Interviewer: What are we starting from?

Designer: A 66-residue helical minibinder with no confidently predicted pose on its target, a glutamate ligase domain-containing protein from Lactobacillaceae. Structures and outcomes here all come from prediction, with nothing measured in a lab.

Interviewer: The target sequence is: TGVKHRIQYLETIDGRRVYNDSKATNVEAATVALNAFDQPIVWLAGGLDRGLPMDALTPLVKKHVKSMVVFGQTAPLMAKIAKDAGVPVQTTENVMTAVPLAYEVSRPGDVILLSPAAASWDQYPNFEVRGDDFIKAVNQLKATVESGDK

The starting binder is: DERALEELRREFAALREAQPPKISSRYVEARMRYLAVRRTYRRTGRLDRAEVASVRRELREIARAQ

Predicted structure:
């Protein structure tokens, strides 16, 4: 498909379609990604807190998002958005730890979406590294839950 | 057997409820180990009891560190 890290399909893991949108470094880009799916979204989000309001996301979360896993400096702000939208939220350390948590709260047919709505500089040198770490974590999850027979 | 896995699942749930608002990487790594043991058991009917015991010990260490 088109551009790496821009609503990039990665895998289907145990019926969950997984998308990498690490390039979503602002609210506007994340809005595009949240509107891209008909299926319930388990949304992974977070990064550098620039002091900008993010409450415009609340109605989108209410409409599209089944559950949130948040990290980075914006995690408290994103957790408030989840609570205001009536959506479950978990806070964790980074994008890599968020992947197994997202899987746990998902069901077959759900979309697991990394679309951070924030720059990566609090935890990573750039969004490409964040996206590559997400891809690594997704591959590790697939290996863990889809193999194990020796 | 399924009872050992269910007990471990309940211990994860209890620890999750007791954790501060941020879920640690240590917890997530332990959870991945549990998922792997559960997957193998579901596929083969064989439970790696040593790994179950090891994961349970790790959960107790995580609980003590909180």
């Amino acid at each position: 498909t088109g551009v790496k890290h821009r609503i990039q399909y990665l895998e289907t893991i145990d019926g969950r379609r997984v998308y990498n949108d690490s390039k979503a470094t602002n609210v506007e880009a994340a809005t595009v990604a949240l509107n891209a799916f008909d299926q319930p979204i388990v949304w992974l989000a977070g990064g550098l807190d620039r002091g900008l309001p993010m409450d415009a996301l609340t109605p989108l979360v209410k409409k599209h998002v089944k559950s949130m896993v948040v990290f980075g400096q914006t995690a408290p702000l994103m957790a408030k958005i989840a609570k205001d939208a009536g959506v479950p939220v978990q806070t964790t350390e980074n994008v890599m730890t968020a992947v197994p948590l997202a899987y746990e709260v998902s069901r077959p047919g759900d979309v697991i979406l990394l679309s951070p709505a924030a720059a990566s500089w609090d935890q990573y040198p750039n969004f490409e590294v964040r996206g590559d770490d997400f891809i690594k974590a997704v591959n590790q999850l697939k290996a863990t839950v889809e193999s194990g027979d020796k | 057997d399924e009872r050992a896995l269910e007990e471990l699942r309940r211990e994860f749930a209890a620890l999750r409820e007791a954790q501060p608002p941020k879920i640690s990487s240590r917890y997530v790594e332990a959870r991945m180990r549990y998922l792997a043991v559960r997957r193998t058991y579901r596929r083969t009917g064989r439970l790696d009891r040593a790994e179950v015991a090891s994961v349970r010990r790790e959960l107790r260490e995580i609980a003590r560190a909180q």

So residues numbered above 66 belong to the target, and all edits are to the binder. Do Lys22→Glu, Ser24→Gly, Leu35→Phe and Ala36→Gly at least match the start?

Designer: No, predicted binding falls short. With two loop edits and two in helix 2, there is still no reliable pose to explain why.

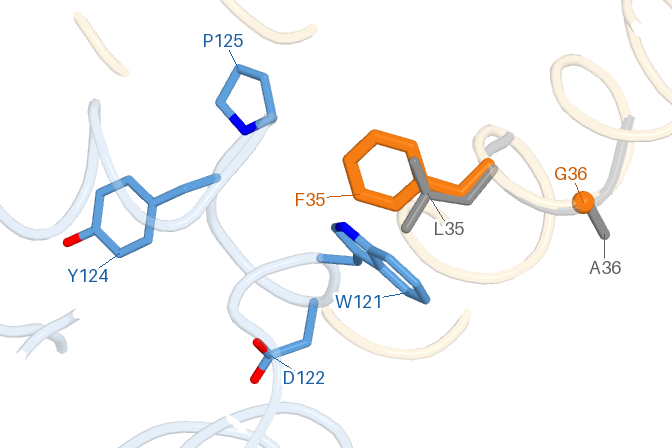
Leu35→Phe and Ala36→Gly overlaid near target Trp121 and Tyr124, with old side chains gray, new ones orange and target residues blue. Each close-up shows one of several predicted models, with close polar atoms joined by dashes; the discussion ignores those that don't recur across predictions.

Interviewer: Which way do Arg16→Ser, Lys22→Gln and Arg39→Phe shift affinity?

Designer: Downward, by prediction. Three positive charges go, but placement remains too uncertain to blame any one.

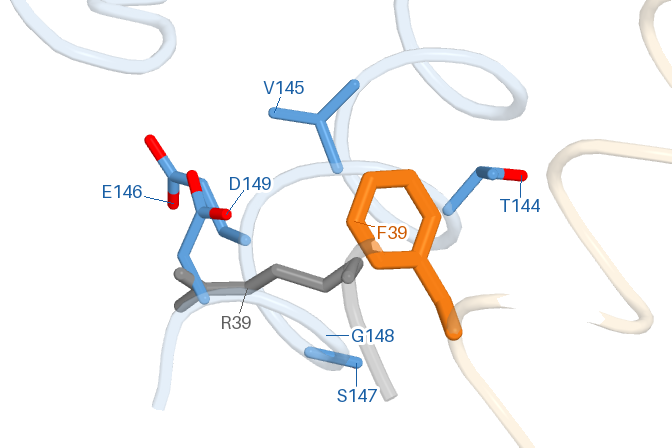
Arg39→Phe near target Thr144, Val145 and Glu146.

Interviewer: Does Ser25→Ala favor complex formation?

Designer: It is strongly favored in the model, and carries forward. A pose emerges, with the backbone of Ala25, in helix 2, hydrogen-bonding to the target's Glu93. That bond doesn't require alanine, so it leaves the gain unexplained.

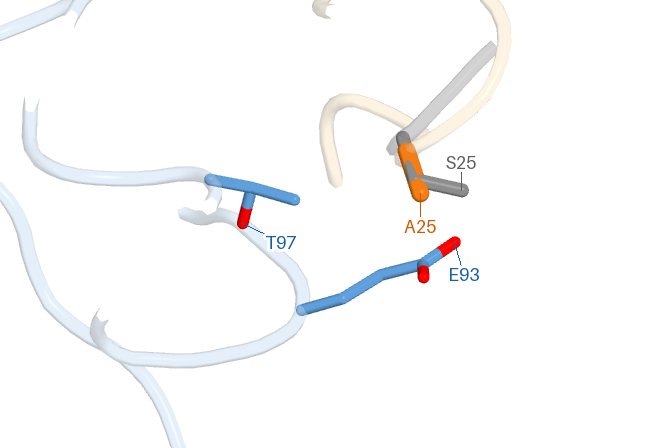
Ser25→Ala near target Glu93 and Thr97.

Interviewer: How would a version with Arg16→Lys, Lys22→Arg, Ile23→Leu and Met32→Ile compare?

Designer: Its predicted affinity is much lower, and the pose dissolves. In the loop, Lys22 lay along target residues 91 to 93, and Ile23 hydrogen-bonded to Thr91 and Thr92. Met32 rested against Pro100, Leu141 and Thr144. Even conservative swaps can be costly together.

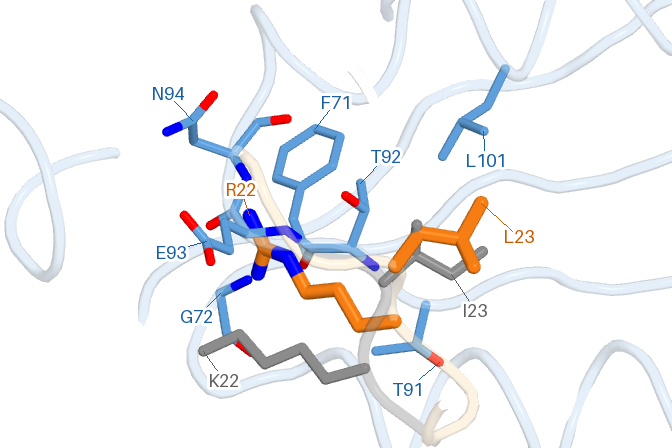
Ile23→Leu and Lys22→Arg overlaid near target Thr91, Thr92 and Glu93.

Interviewer: Do Pro21→Leu, Val28→Gln and Arg43→Tyr improve, impair or maintain binding?

Designer: They likely impair it severely. No dependable pose remains. Val28 sat against the target's Thr97, Pro100 and Leu101, a largely nonpolar patch that may suit glutamine poorly, though the other edits could contribute.

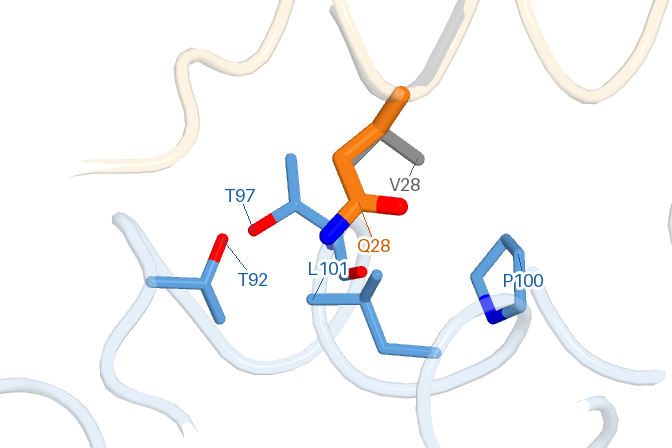
Val28→Gln overlaid near target Thr97, Pro100 and Leu101.

Interviewer: Are Val28→Ala, Arg31→Lys and Arg39→Glu harmful or helpful?

Designer: Very harmful, the model suggests. The pose is lost, including Arg31's salt bridge to Glu104 and Arg39's hydrogen bond to the Val145 backbone. Alanine offers less packing surface, and Glu39 might repel the target's Glu146.

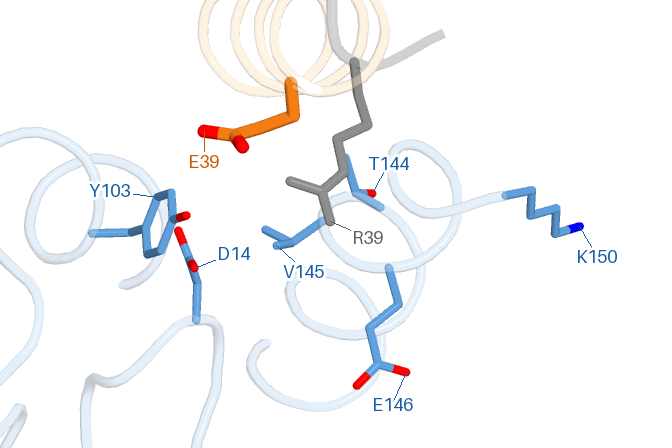
Arg39→Glu near target Val145 and Glu146.

Interviewer: Do Arg16→Ser, Pro21→Asn, Arg39→Phe and Thr44→His keep up with the best design so far?

Designer: No, they fall far short in prediction, with no settled pose. Arg39 had the most substantial contacts of the four, and phenylalanine's ring cannot replace its hydrogen bond.

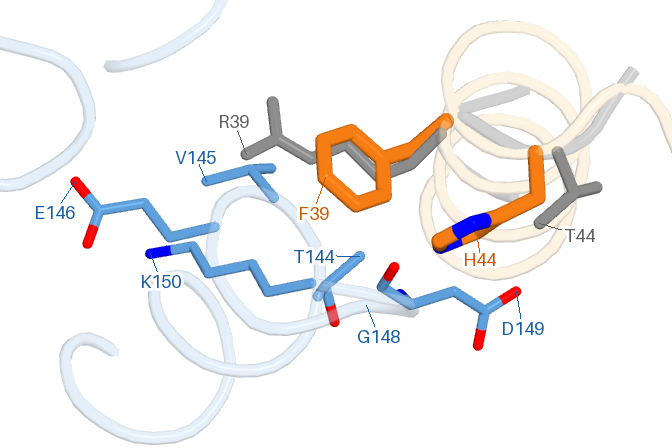
Arg39→Phe and Thr44→His overlaid near target Val145, Glu146 and Asp149.

Interviewer: Where do Val28→Ile, Ala36→Met and Arg39→Met send affinity?

Designer: Sharply downward, as modelled, and placement becomes uncertain. Met39 also lacks a side-chain hydrogen-bond donor, while the other two add bulk facing the target. Any could matter.

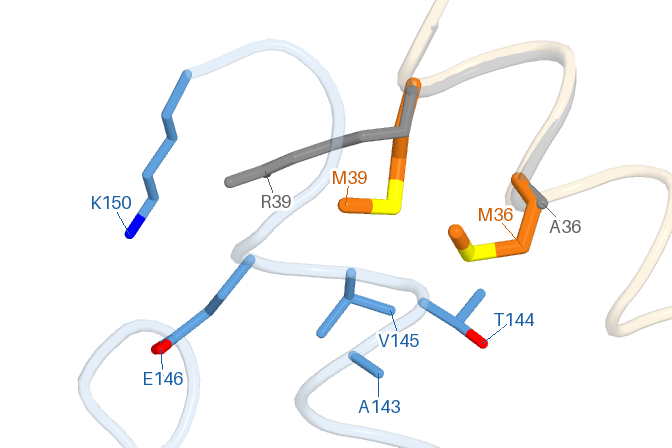
Arg39→Met and Ala36→Met overlaid near target Thr144 and Val145.

Interviewer: Is the complex favored by Arg16→Tyr, Ala25→Pro, Arg39→Glu and Arg43→Asp?

Designer: It is heavily disfavored in prediction, and loses its pose. Proline lacks a backbone NH, which may cost the Glu93 bond, and two acids replace arginines that lay by the target's Glu146 and Asp149.

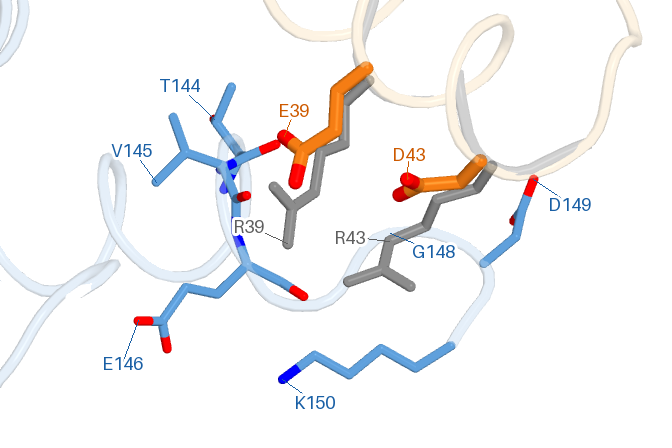
Arg39→Glu and Arg43→Asp overlaid near target Glu146 and Asp149.

Interviewer: How does affinity compare with Phe12→Leu, Lys22→His and Arg31→Tyr?

Designer: It is predicted to be much higher, so all three stay. Tyr31 gives up the Glu104 salt bridge but spreads across Pro100, Tyr103 and Glu104, while Arg16, in helix 1, takes over that bridge. His22 still meets Thr92 and Glu93, and Leu12 grazes Glu104. Broader packing with the charge still paired may explain the gain, but no edit is isolated.

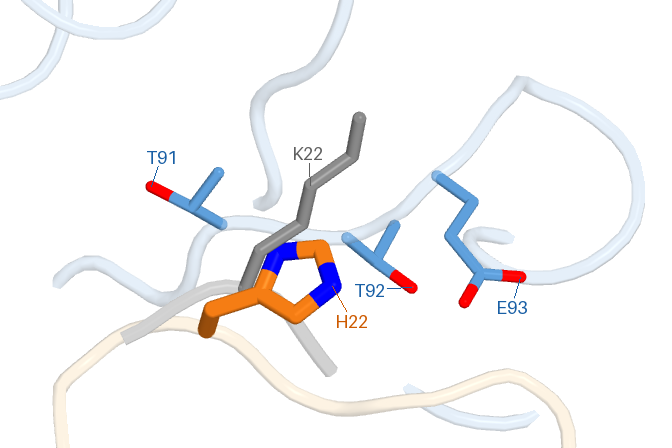
Lys22→His near target Thr91, Thr92 and Glu93.

Interviewer: What do Ala13→Glu, His22→Asn, Ile23→Tyr and Arg39→Lys do to binding?

Designer: They likely impair it greatly. Asn22 and Tyr23 merely brush Glu93, and the loop's backbone bonds to Thr91 and Thr92 disappear. Lys39 keeps most of arginine's contacts, so the loop seems the likelier cause.

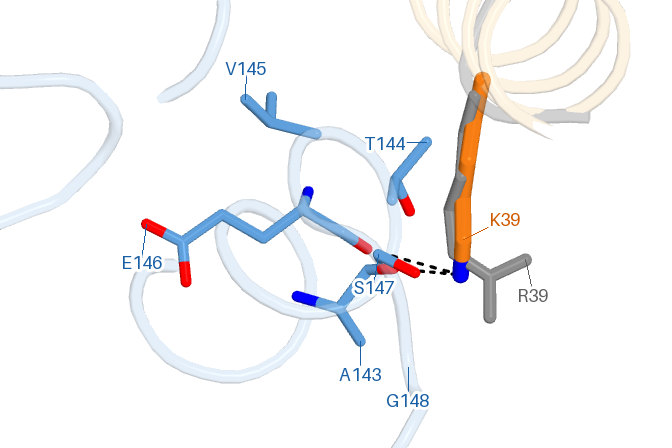
Arg39→Lys near target Ala143, Thr144 and Glu146.

Interviewer: Do Leu12→Met, Arg16→Leu, Val28→Ile and Arg42→Gln help or harm?

Designer: They do considerable predicted harm. Ile28 keeps valine's partners, but Leu16 cannot form the Glu104 salt bridge. Pro21 also loses its backbone bond to Thr91, and Tyr27 leaves Leu101.

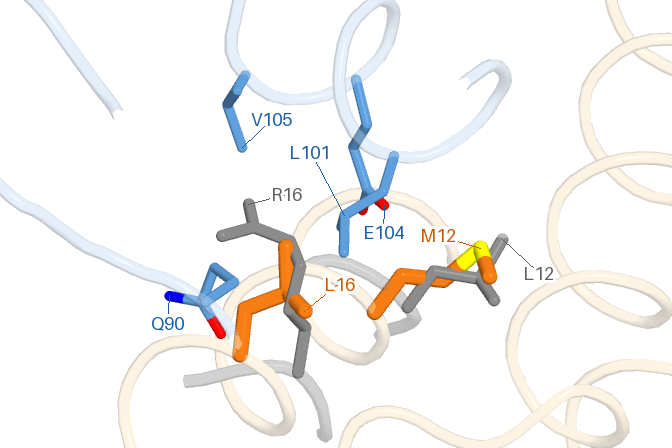
Arg16→Leu and Leu12→Met near target Leu101 and Glu104.

Interviewer: Do Ala25→Glu, Met32→Phe, Leu35→Val and Arg43→Lys hold their own?

Designer: No, modelled binding is far weaker, without a clear pose. Glu25 may repel the target's Glu93. Rigid phenylalanine may not fit where Met32 nestled among Pro100, Gln140, Leu141 and Thr144, and valine has less reach toward Tyr103 and Val145.

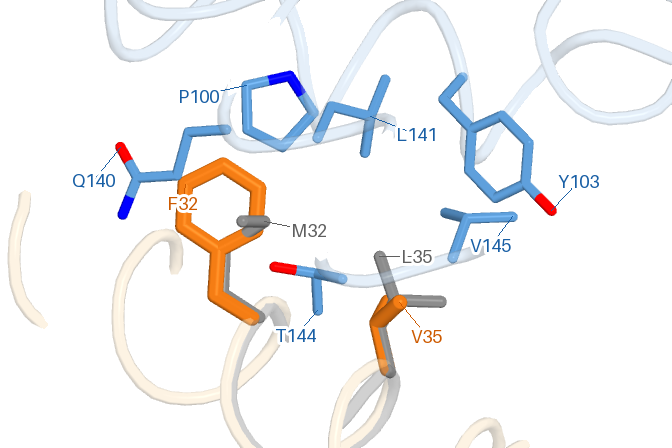
Met32→Phe and Leu35→Val overlaid near target Pro100, Tyr103 and Leu141.

Interviewer: Which way does affinity move with Arg16→Tyr, Tyr31→Phe, Ala36→Phe and Arg38→Tyr?

Designer: Steeply down, by prediction, and the pose goes too. The edits remove the arginines that bonded to Glu104 and Tyr103, and Phe36 might crowd Thr144.

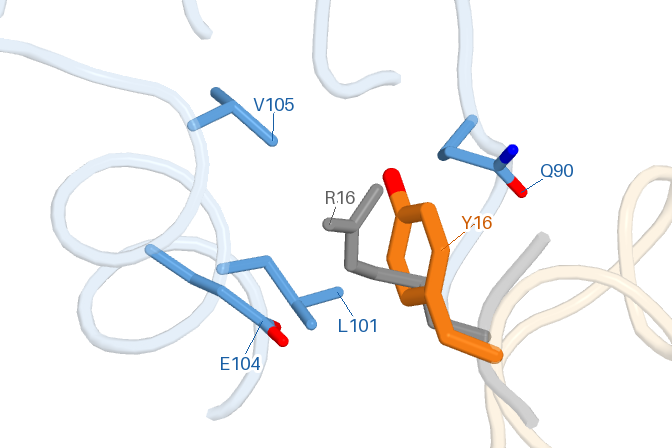
Arg16→Tyr near target Gln90, Leu101 and Glu104.

Interviewer: Does Val28→Arg favor the complex?

Designer: The model strongly disfavors it. Arg28 keeps Thr97 but loses Pro100 and Leu101, and the binder's bonds to Thr92 and Glu93 break, although Arg16 gains some. This lone edit suggests the patch suits a compact nonpolar side chain.

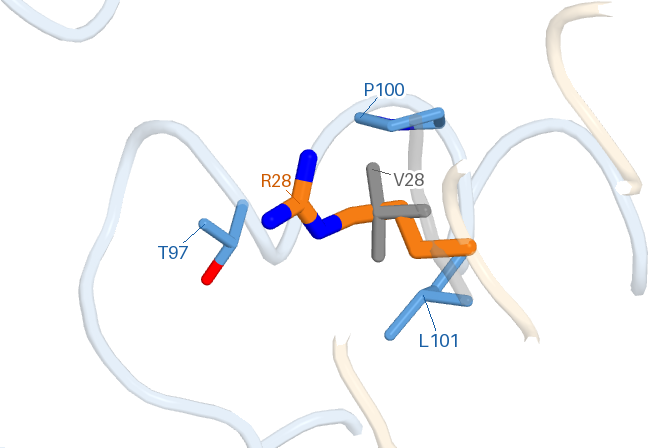
Val28→Arg near target Thr97, Pro100 and Leu101.

Interviewer: How would Thr40→Asp alone compare?

Designer: Predicted affinity is roughly unchanged, and the edit is set aside. Neither residue at this helix 2 position makes lasting contact with the target.

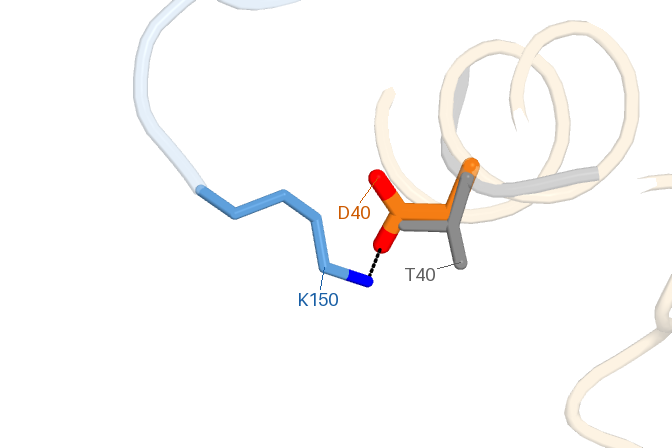
Thr40→Asp with target Lys150.

Interviewer: What effect do His22→Lys, Ile23→Leu, Ala25→Ser and Tyr31→Leu have on binding?

Designer: They likely maintain it, so the best design so far stands. Leu23 and Ser25 preserve the backbone bonds, Lys22 adds contact with Thr91, and Leu31 trades Tyr103 for Leu101. Pro21 loses its Thr91 bond, but similar packing may compensate.

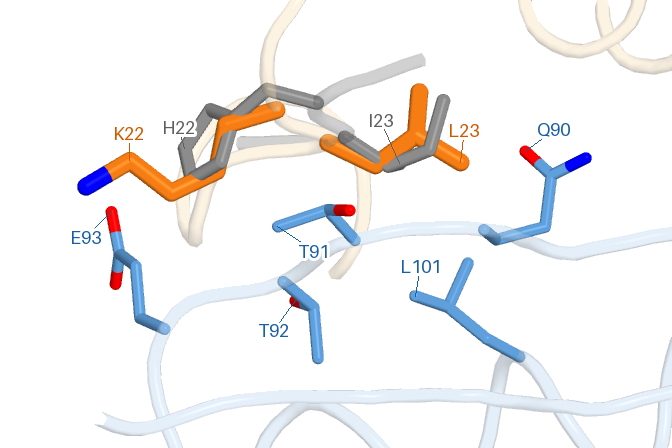
Ile23→Leu and His22→Lys near target Thr91, Thr92 and Glu93.

Interviewer: Are Arg3→Ala, Gln19→Met, Ala25→Ser and Thr40→Asp helpful or harmful?

Designer: Helpful, by prediction, and all four are kept. Ser25 adds a side-chain hydrogen bond to Glu93, and Arg16 gains bonds to Gln90 and the Leu101 backbone. The other three make no stable contact. Serine can't simply take the credit: it added no such bond last round, and replacing it helped the starting design.

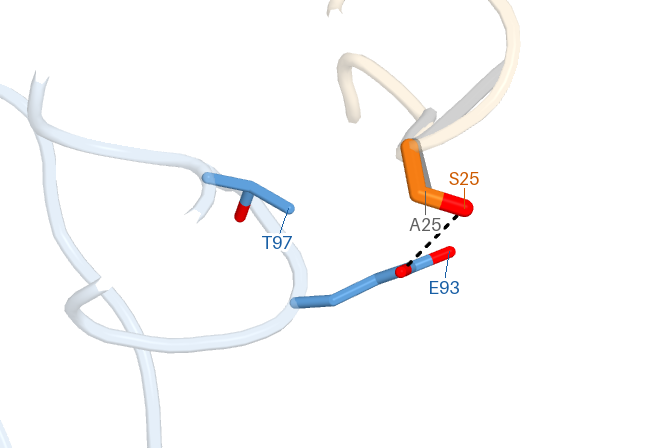
Ala25→Ser near target Glu93 and Thr97.

Interviewer: Does Leu35→Ala match the best design so far?

Designer: No, predicted binding falls well short. Leucine packed against Tyr103 and Val145, whereas alanine only skims Thr144 and Val145. Tyr31 also loses Pro100, suggesting that leucine's bulk helps seat helix 2.

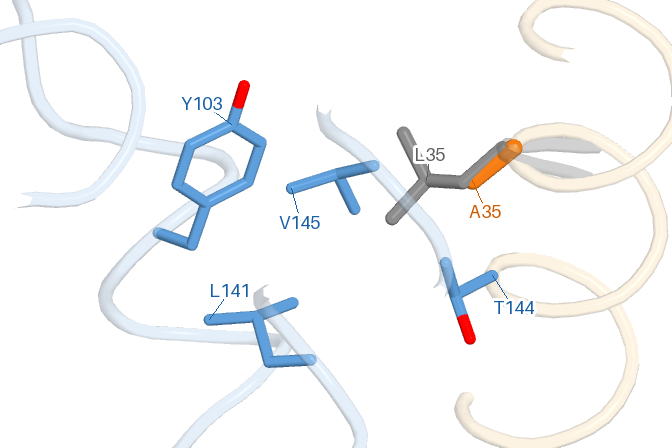
Leu35→Ala near target Tyr103, Thr144 and Val145.

Interviewer: Which design comes out best overall?

Designer: The one from round 18, which has a confident modelled interface and far better predicted binding than the start. It carries Arg3→Ala, Phe12→Leu, Gln19→Met, Lys22→His, Arg31→Tyr and Thr40→Asp, with serine restored at 25.

Its sequence is: DEAALEELRRELAALREAMPPHISSRYVEAYMRYLAVRRDYRRTGRLDRAEVASVRRELREIARAQ

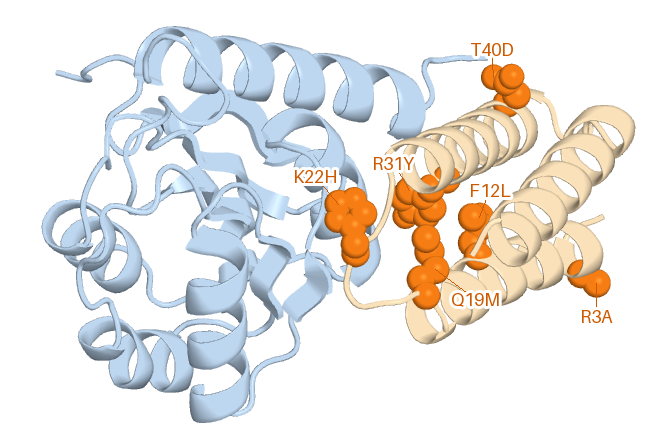
The final complex, with the target pale blue, the binder pale orange and side chains differing from the start as orange spheres.

Interviewer: What does this target want from a binder?

Designer: The predictions favor a nonpolar face on helix 2. Single edits support this best: compact Val28 against the target's Thr97, Pro100 and Leu101, and larger Leu35 against Tyr103 and Val145. Between them lie flexible Met32 and Tyr31, where leucine also appears tolerated.

Grouped edits and contacts suggest the rest. Binder residues 21 to 23 hydrogen-bond along the target's Thr91 and Thr92, with isoleucine or leucine at 23, and a small alanine or serine at 25 meets Glu93. Arg16 pairs with Glu104, Arg38 bonds to Tyr103, and Arg39 reaches the backbone around Ala143.

The predictions argue against arginine at 28 and against shrinking 35. Less certainly, they warn against bulk at 23 or 36, losing Arg16, and placing acids beside the target's Glu93, Glu146 or Asp149.